The target is a chemokine interleukin-8-like domain-containing protein from eels (Anguilliformes): MHNIWKCTMLVILLACGITAQLSKLRRPNKGTISCCQSVSKMPITYGVTGYKQQKANGRCVDAIIFYTEKGEVCSHPEAHWVKKKMNEVPMIP

The starting binder is a nanobody of 121 residues: QVQLQESGGGLVQAGGSLRLSCTYSGQTSSIAGLGWFRQAPGKERETVATIDTVADSTQYADAVKGRFTISRDNAKDTVYLEMNSLKPEDTAVYYCASLGDDNPEYTFTNWGQGTQVTVSS

The predicted pose of the binder on its target:
Amino acid sequence: MHNIWKCTMLVILLACGITAQLSKLRRPNKGTISCCQSVSKMPITYGVTGYKQQKANGRCVDAIIFYTEKGEVCSHPEAHWVKKKMNEVPMIP
Amino acid sequence: QVQLQESGGGLVQAGGSLRLSCTYSGQTSSIAGLGWFRQAPGKERETVATIDTVADSTQYADAVKGRFTISRDNAKDTVYLEMNSLKPEDTAVYYCASLGDDNPEYTFTNWGQGTQVTVSS
Repeated sequence: MHNIWKCTMLVILLACGITAQLSKLRRPNKGTISCCQSVSKMPITYGVTGYKQQKANGRCVDAIIFYTEKGEVCSHPEAHWVKKKMNEVPMIP
Repeated sequence: QVQLQESGGGLVQAGGSLRLSCTYSGQTSSIAGLGWFRQAPGKERETVATIDTVADSTQYADAVKGRFTISRDNAKDTVYLEMNSLKPEDTAVYYCASLGDDNPEYTFTNWGQGTQVTVSS
């Protein structure tokens, strides 16, 4: 009984991957991006190793680019979680 | 905080259509995502559709793809669920919810009171 529940909770974290995938409206960019042309306020719930800042220029927008275990993620500079995460990981030049 | 109010629920025949509305107010600039959820009697609440408020990307549960559409009107602080080709199994209480930009998890924490949708066979 407890193992079924915990397996459901752990499989729900992976297969709450279904709910989390539905709740993760924004996917990390696959491969290298030249710049962020759009951003999201959605949180990153997986490992983050650093960030860089992008200033608006042409079609590129103001963004915080997080380096994550799933790729680069274009984040809104004004989101509260983003400001907090920037204090937790190094800026990468 | 964010307040949410659903409207537009009711009784509809199978094959029919219904549009739900949800107005949101309060600290709306802190909203990262909005969603529609539903709970049928004796069942767990499930995700129906979600939308990113900046990127406008959407996701849908498999059971509703091609039949339901989430959209929003930012000028009216309103998110919609347009429901077409309704089936009796779509009968549930539908909830609007928001995900805040200070939430470190994909957890919708602000909820409306719900609106009943009943699809008769």

Numbering is sequential along each chain, with no antibody scheme applied. The site consists of the target's loop residues Val39 to Pro43, Thr45, His76 and Glu78 to His80, together with helical Trp81. All three binder loops, CDR1 to CDR3, reach it. Every structure and outcome here is computed, and none has been checked by experiment. Each round makes mutations in the template, the best design so far, and is judged against it.

Round 1 makes Asp52Asn + Leu99Phe, and the design ranks far worse. In the template, Asp52 of CDR2 hydrogen-bonds to target Ser40, and both it and Leu99 of CDR3 rest against target Met42. The variant has no reliable pose. Losing a charge or adding a bulky ring could be responsible, but this pair cannot tell us which.

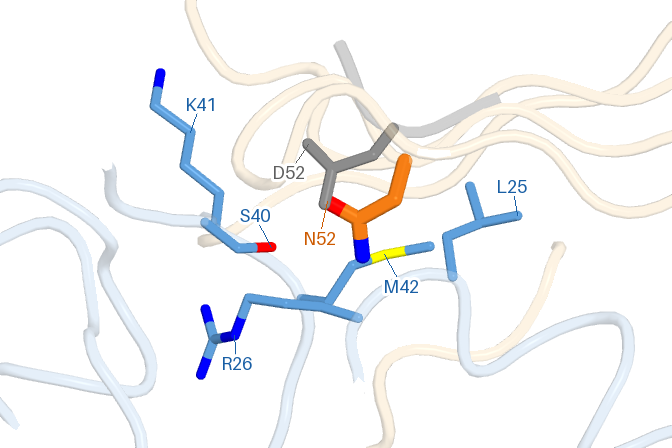
Asp52Asn near target Ser40, Lys41 and Met42, with the variant laid onto the template's pose; in close-ups the old side chain is gray, the new one orange and the target blue. The close-ups each come from a single predicted structure, whose polar contacts are dashed; the discussion ignores those that don't recur across predictions.

Round 2, Pro104Leu in CDR3, is predicted to impair binding. Pro104 only grazes target Pro43 and Thr45, yet without it the binder cannot be placed with confidence. Proline restricts the backbone, so its job may be to shape the loop.

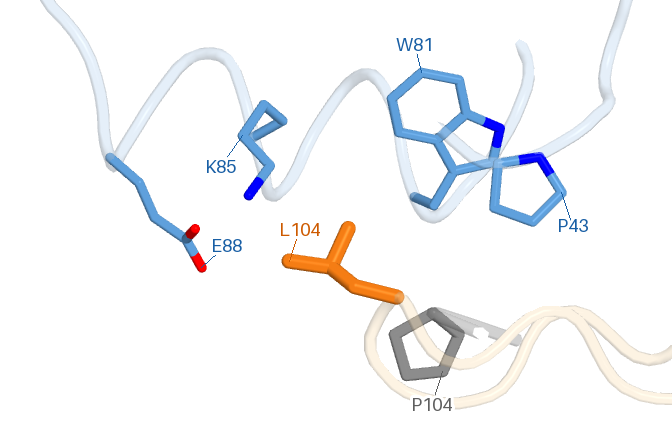
Pro104Leu near target Pro43 and Trp81, with the variant laid onto the template's pose.

With Asp52Ser in round 3, predicted affinity is much lower. No dependable pose remains to replace the aspartate's contacts with target Ser40 and Met42. Serine is shorter and asparagine is similar in size, but both are neutral, which suggests that the carboxylate matters as a hydrogen-bond acceptor.

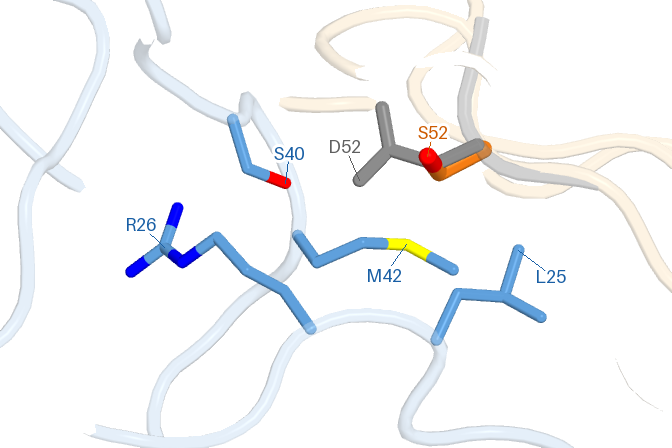
Asp52Ser near target Ser40 and Met42, with the variant laid onto the template's pose.

Round 4 tries Leu99Ile, and the modelled interface improves. Where leucine meets only target Met42, isoleucine also reaches Pro43. The pose shifts, and binder Tyr106 loses contact with target Thr45. Branching closer to the backbone probably fits this nonpolar patch better at the same volume. Ile99 enters the template.

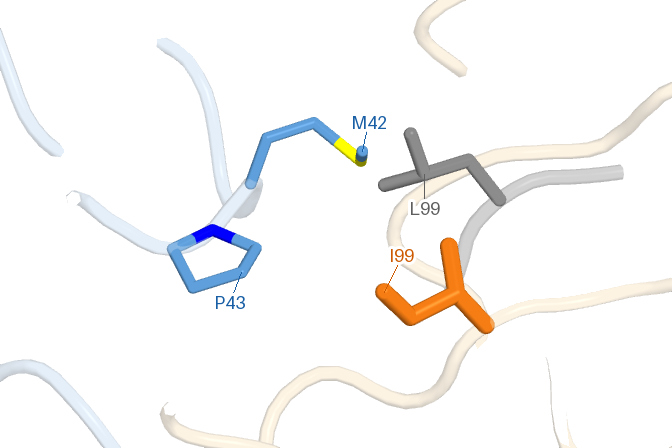
Leu99Ile beside target Met42 and Pro43.

In round 5, Val54Thr + Thr58Tyr in CDR2 is computed to be strongly unfavorable. Val54 nestles among target Val39, Lys41 and His76, whereas threonine keeps only Val39. Position 58 makes no lasting contact either way. Trading a methyl for a hydroxyl in a packed spot is the likelier cause, though it is not tested alone.

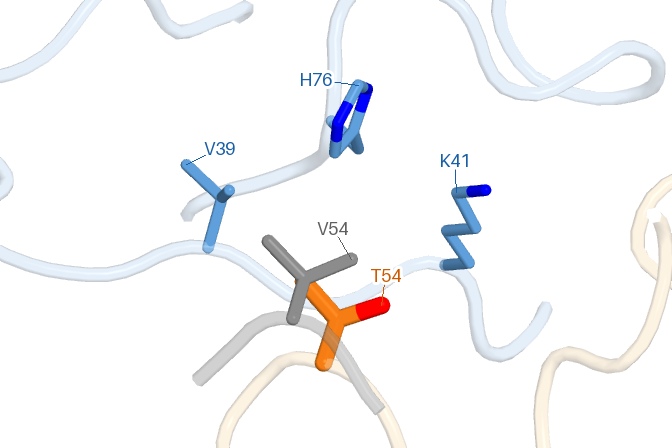
Val54Thr beside target Val39, Lys41 and His76.

Asp101Gly, the CDR3 mutation of round 6, ranks far worse. Asp101 lies against target Lys41, Ala79 and His80, hydrogen-bonds to His80, and pairs its backbone with those of His80 and Trp81. The glycine variant has no trustworthy pose. Removing the side chain and loosening the backbone plausibly undoes this whole network.

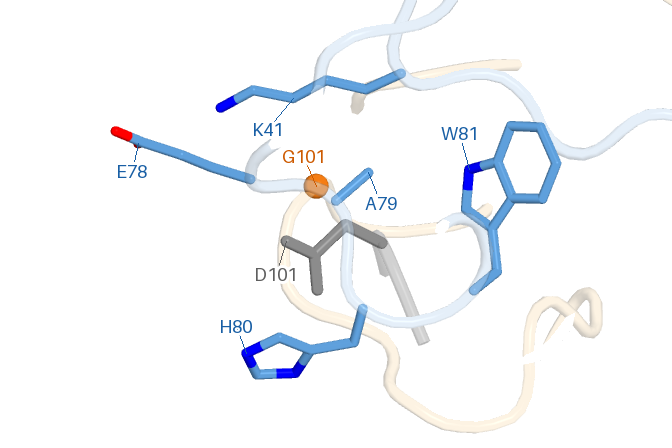
Asp101Gly beside target Lys41, Ala79, His80 and Trp81.

Round 7 brings Glu105Met in CDR3, and the modelled interface deteriorates sharply. Glu105 just brushes target Pro43 and Thr45, and methionine holds no steady contact. Binder Tyr106 moves from target Met42 to Thr45. These small changes do not explain so large a loss.

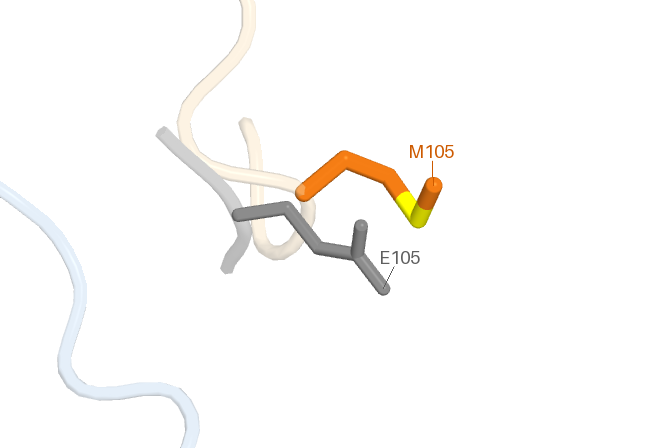
Glu105Met, with the old binder laid onto the new pose and no target residue near enough to draw.

Asp102Lys in round 8 is predicted to impair binding severely. Asp102 of CDR3 sits against target His80, and the lysine variant finds no convincing pose. A long, positive side chain may be poorly suited to a site bordered by histidines and lysines.

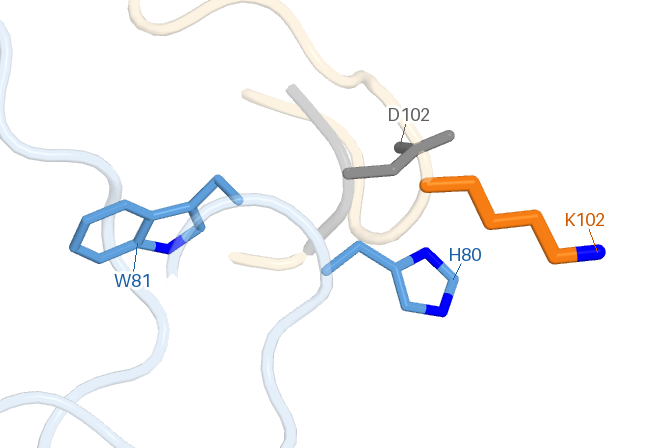
Asp102Lys beside target His80 and Trp81.

Round 9 combines Ala32Glu + Thr58Met + Asp101Leu and ranks far worse. Ala32 of CDR1 fits against target Lys41 and Met42, Thr58 has no stable partner, and Asp101 bonds to target His80. The new pose is too uncertain to read. Glutamate may crowd the alanine's niche, and leucine's side chain cannot hydrogen-bond, but the blame cannot be divided.

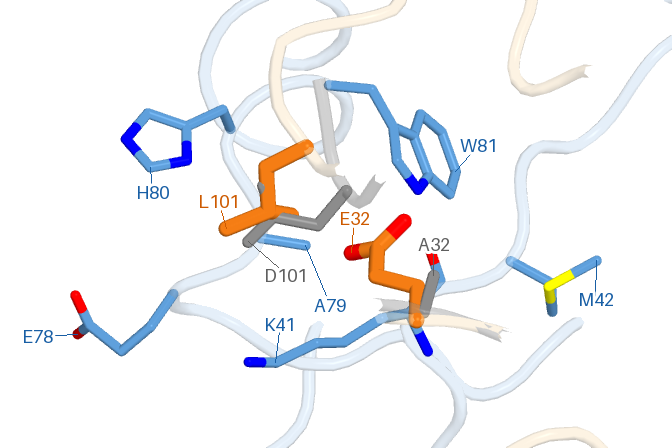
Asp101Leu and Ala32Glu near target Lys41, Met42 and His80, with the variant laid onto the template's pose.

For Gln59Asp in round 10, predicted affinity is lower. Gln59 of CDR2 has no steady contact in this template, and aspartate merely skims target Leu25 and Lys70. The pose shifts and binder Asp101 loses its backbone bond to target His80, so a peripheral change may be disturbing the center.

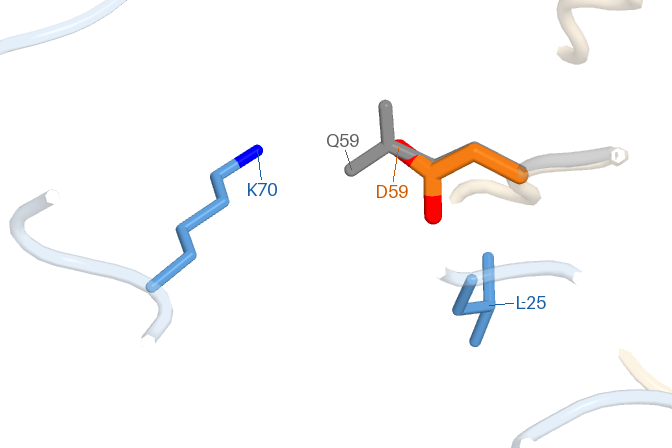
Gln59Asp near target Leu25 and Lys70, with the old binder laid onto the new pose.

Round 11, Asp56Arg + Tyr106Gly, is computed to be favorable. Position 56 in CDR2 has no lasting contact before or after. In CDR3, Tyr106's packing against target Met42 gives way to a glancing approach to Pro43 and Thr45. The binder shifts, and its Ala55 gains a backbone hydrogen bond with target Val39. Removing the ring may let it settle there, although the charge reversal could also contribute. Both mutations are carried forward.

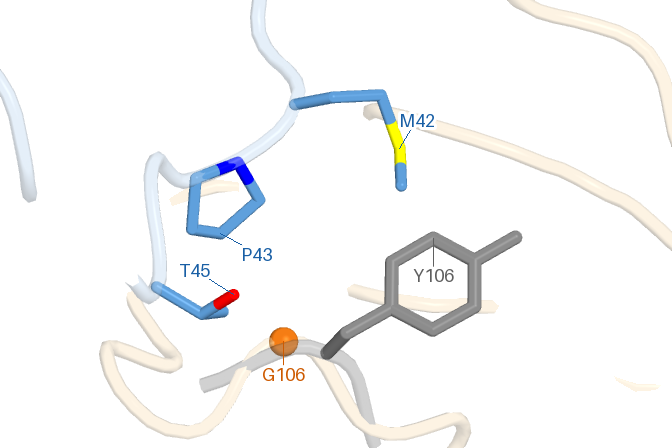
Tyr106Gly beside target Met42, Pro43 and Thr45.

With Ile99Met + Asp101Glu in round 12, the modelled interface deteriorates greatly. Methionine keeps target Met42 but loses Pro43. Glutamate gains a salt bridge to target Lys41 and still bonds to the His80 backbone, but gives up packing on Ala79 and His80 and the backbone pairing with His80 and Trp81. As the pose shifts, binder Asp102 gains a hydrogen bond to target His80, while binder Val54 leaves target His76. The new polar contacts apparently cannot repay the lost fit.

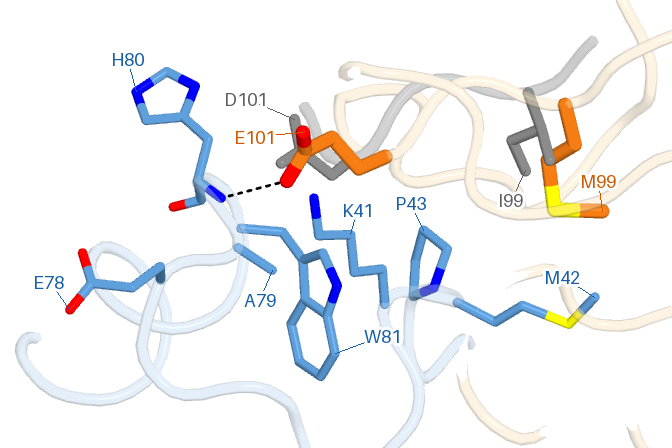
Asp101Glu and Ile99Met beside target Lys41, Met42, Pro43, His80 and Trp81.

Round 13 makes Ser30Phe + Gly33Ser in CDR1, which ranks far worse. Position 30 goes from no steady contact to grazing target Ser38. Gly33 hardly meets target Met42, whereas serine packs against it and hydrogen-bonds to target Ser40. These contacts belong to a different pose, which seems to be a poorer one overall.

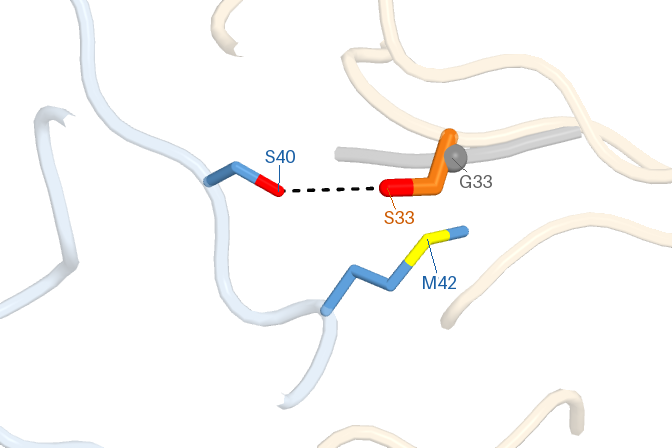
Gly33Ser beside target Ser40 and Met42, with the old binder laid onto the new pose.

Round 14 tries Ser30Phe + Gly33Ser + Gly100Arg, and predicted affinity is higher. This time the pose only shifts. Phe30 lies against target His80, Ser33 stays at the edge of Met42, and Arg100 in CDR3 brushes Pro43 much as glycine did. Binder Asp52 gains packing on target Ser40, while binder Asp102 leaves His80. Only Arg100 separates this variant from the previous one, so it makes the difference in this setting, perhaps by stiffening the loop, since it adds no real contact. All three mutations join the template.

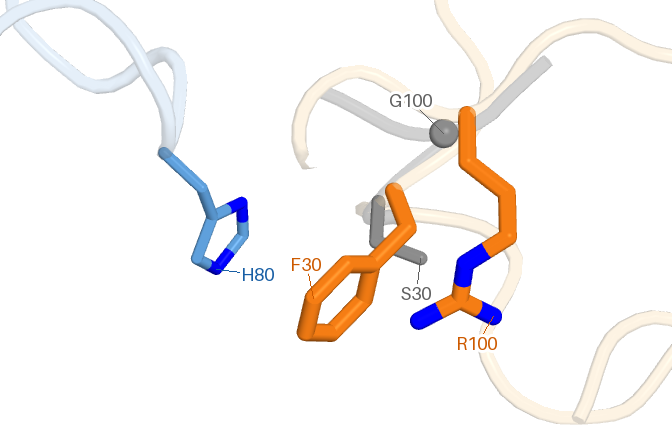
Ser30Phe and Gly100Arg, with target His80.

Ser33Asn + Gly106Leu in round 15 is computed to be unfavorable. Light touches become firm ones, with Asn33 against target Met42 and Leu106 against Pro43 and Thr45. The contacts alone do not account for the loss, though extra bulk at either position may strain the fit.

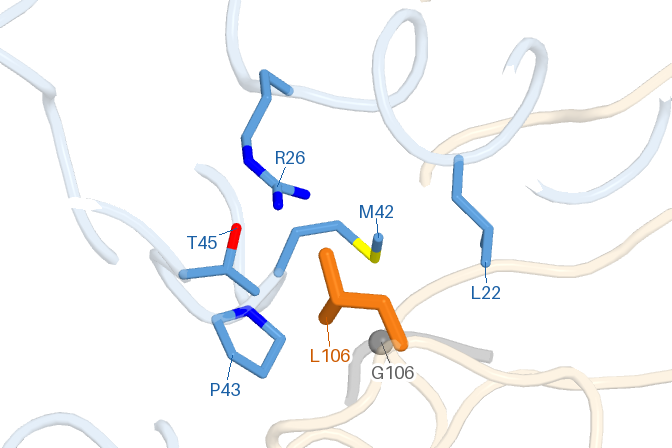
Gly106Leu beside target Met42, Pro43 and Thr45, with the old binder laid onto the new pose.

Round 16, Phe30Ser + Arg100Glu, ranks about level with the template, which is kept. Ser30 scarcely reaches target His80, and binder Asp102 returns to it, while binder Asp101 loses its packing on target Lys41. Glu100 grazes target Pro43 as arginine did. Neither the ring nor the positive charge therefore looks essential, and position 100 may simply benefit from not being glycine.

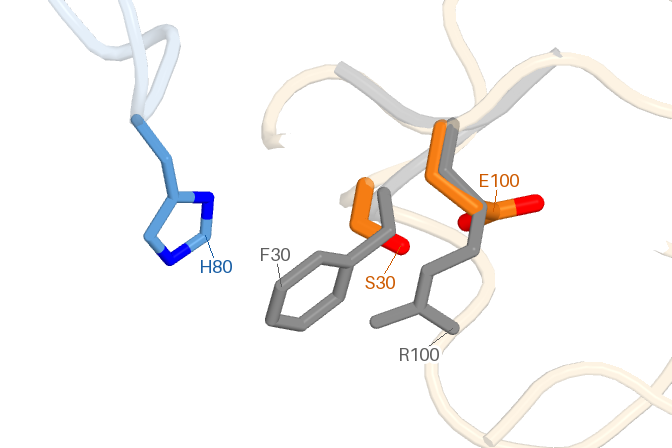
Phe30Ser and Arg100Glu, with target His80.

The best design comes from round 14 and carries Ser30Phe + Gly33Ser + Asp56Arg + Leu99Ile + Gly100Arg + Tyr106Gly. It ranks far better than the start, and its interface is predicted with confidence: QVQLQESGGGLVQAGGSLRLSCTYSGQTSFIASLGWFRQAPGKERETVATIDTVARSTQYADAVKGRFTISRDNAKDTVYLEMNSLKPEDTAVYYCASIRDDNPEGTFTNWGQGTQVTVSS

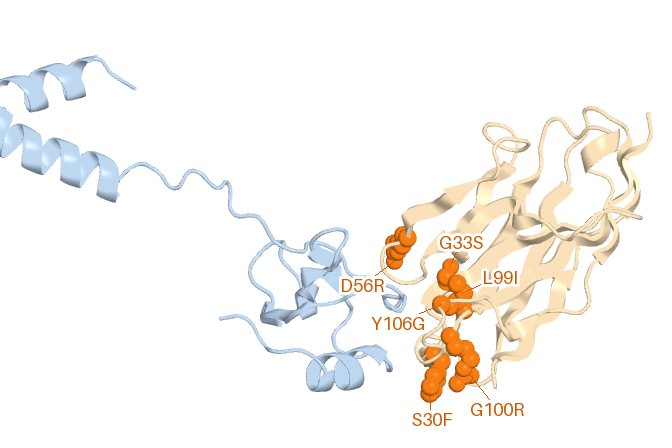
The final complex, with the target pale blue, the binder pale orange and side chains that differ from the start as orange spheres.

The predictions favor a binder that holds two stretches of the target, Val39 to Pro43 and Ala79 to Trp81. On the first, they favor aspartate at binder position 52 to bond with target Ser40, and compact nonpolar side chains: Val54 against target Val39, Lys41 and His76, Ala32 against Lys41 and Met42, and Ile99 against Met42. Backbone hydrogen bonds from binder Ser29 to target Lys41 and from binder Ala55 to target Val39 complete this edge. On the second stretch, binder Asp101 bonds to target His80 and Trp81, and every variant replacing it ranks far worse.

Around this core, the models favor keeping binder Pro104, Glu105 and Gln59 despite their sparse contacts. More tentatively, they prefer small residues at binder positions 33 and 106 and something other than glycine at 100. They disfavor a neutral residue at 52, lysine at 102 and, probably, a polar group at 54, as well as any new contact that comes at the expense of the backbone bonds to target His80 and Trp81.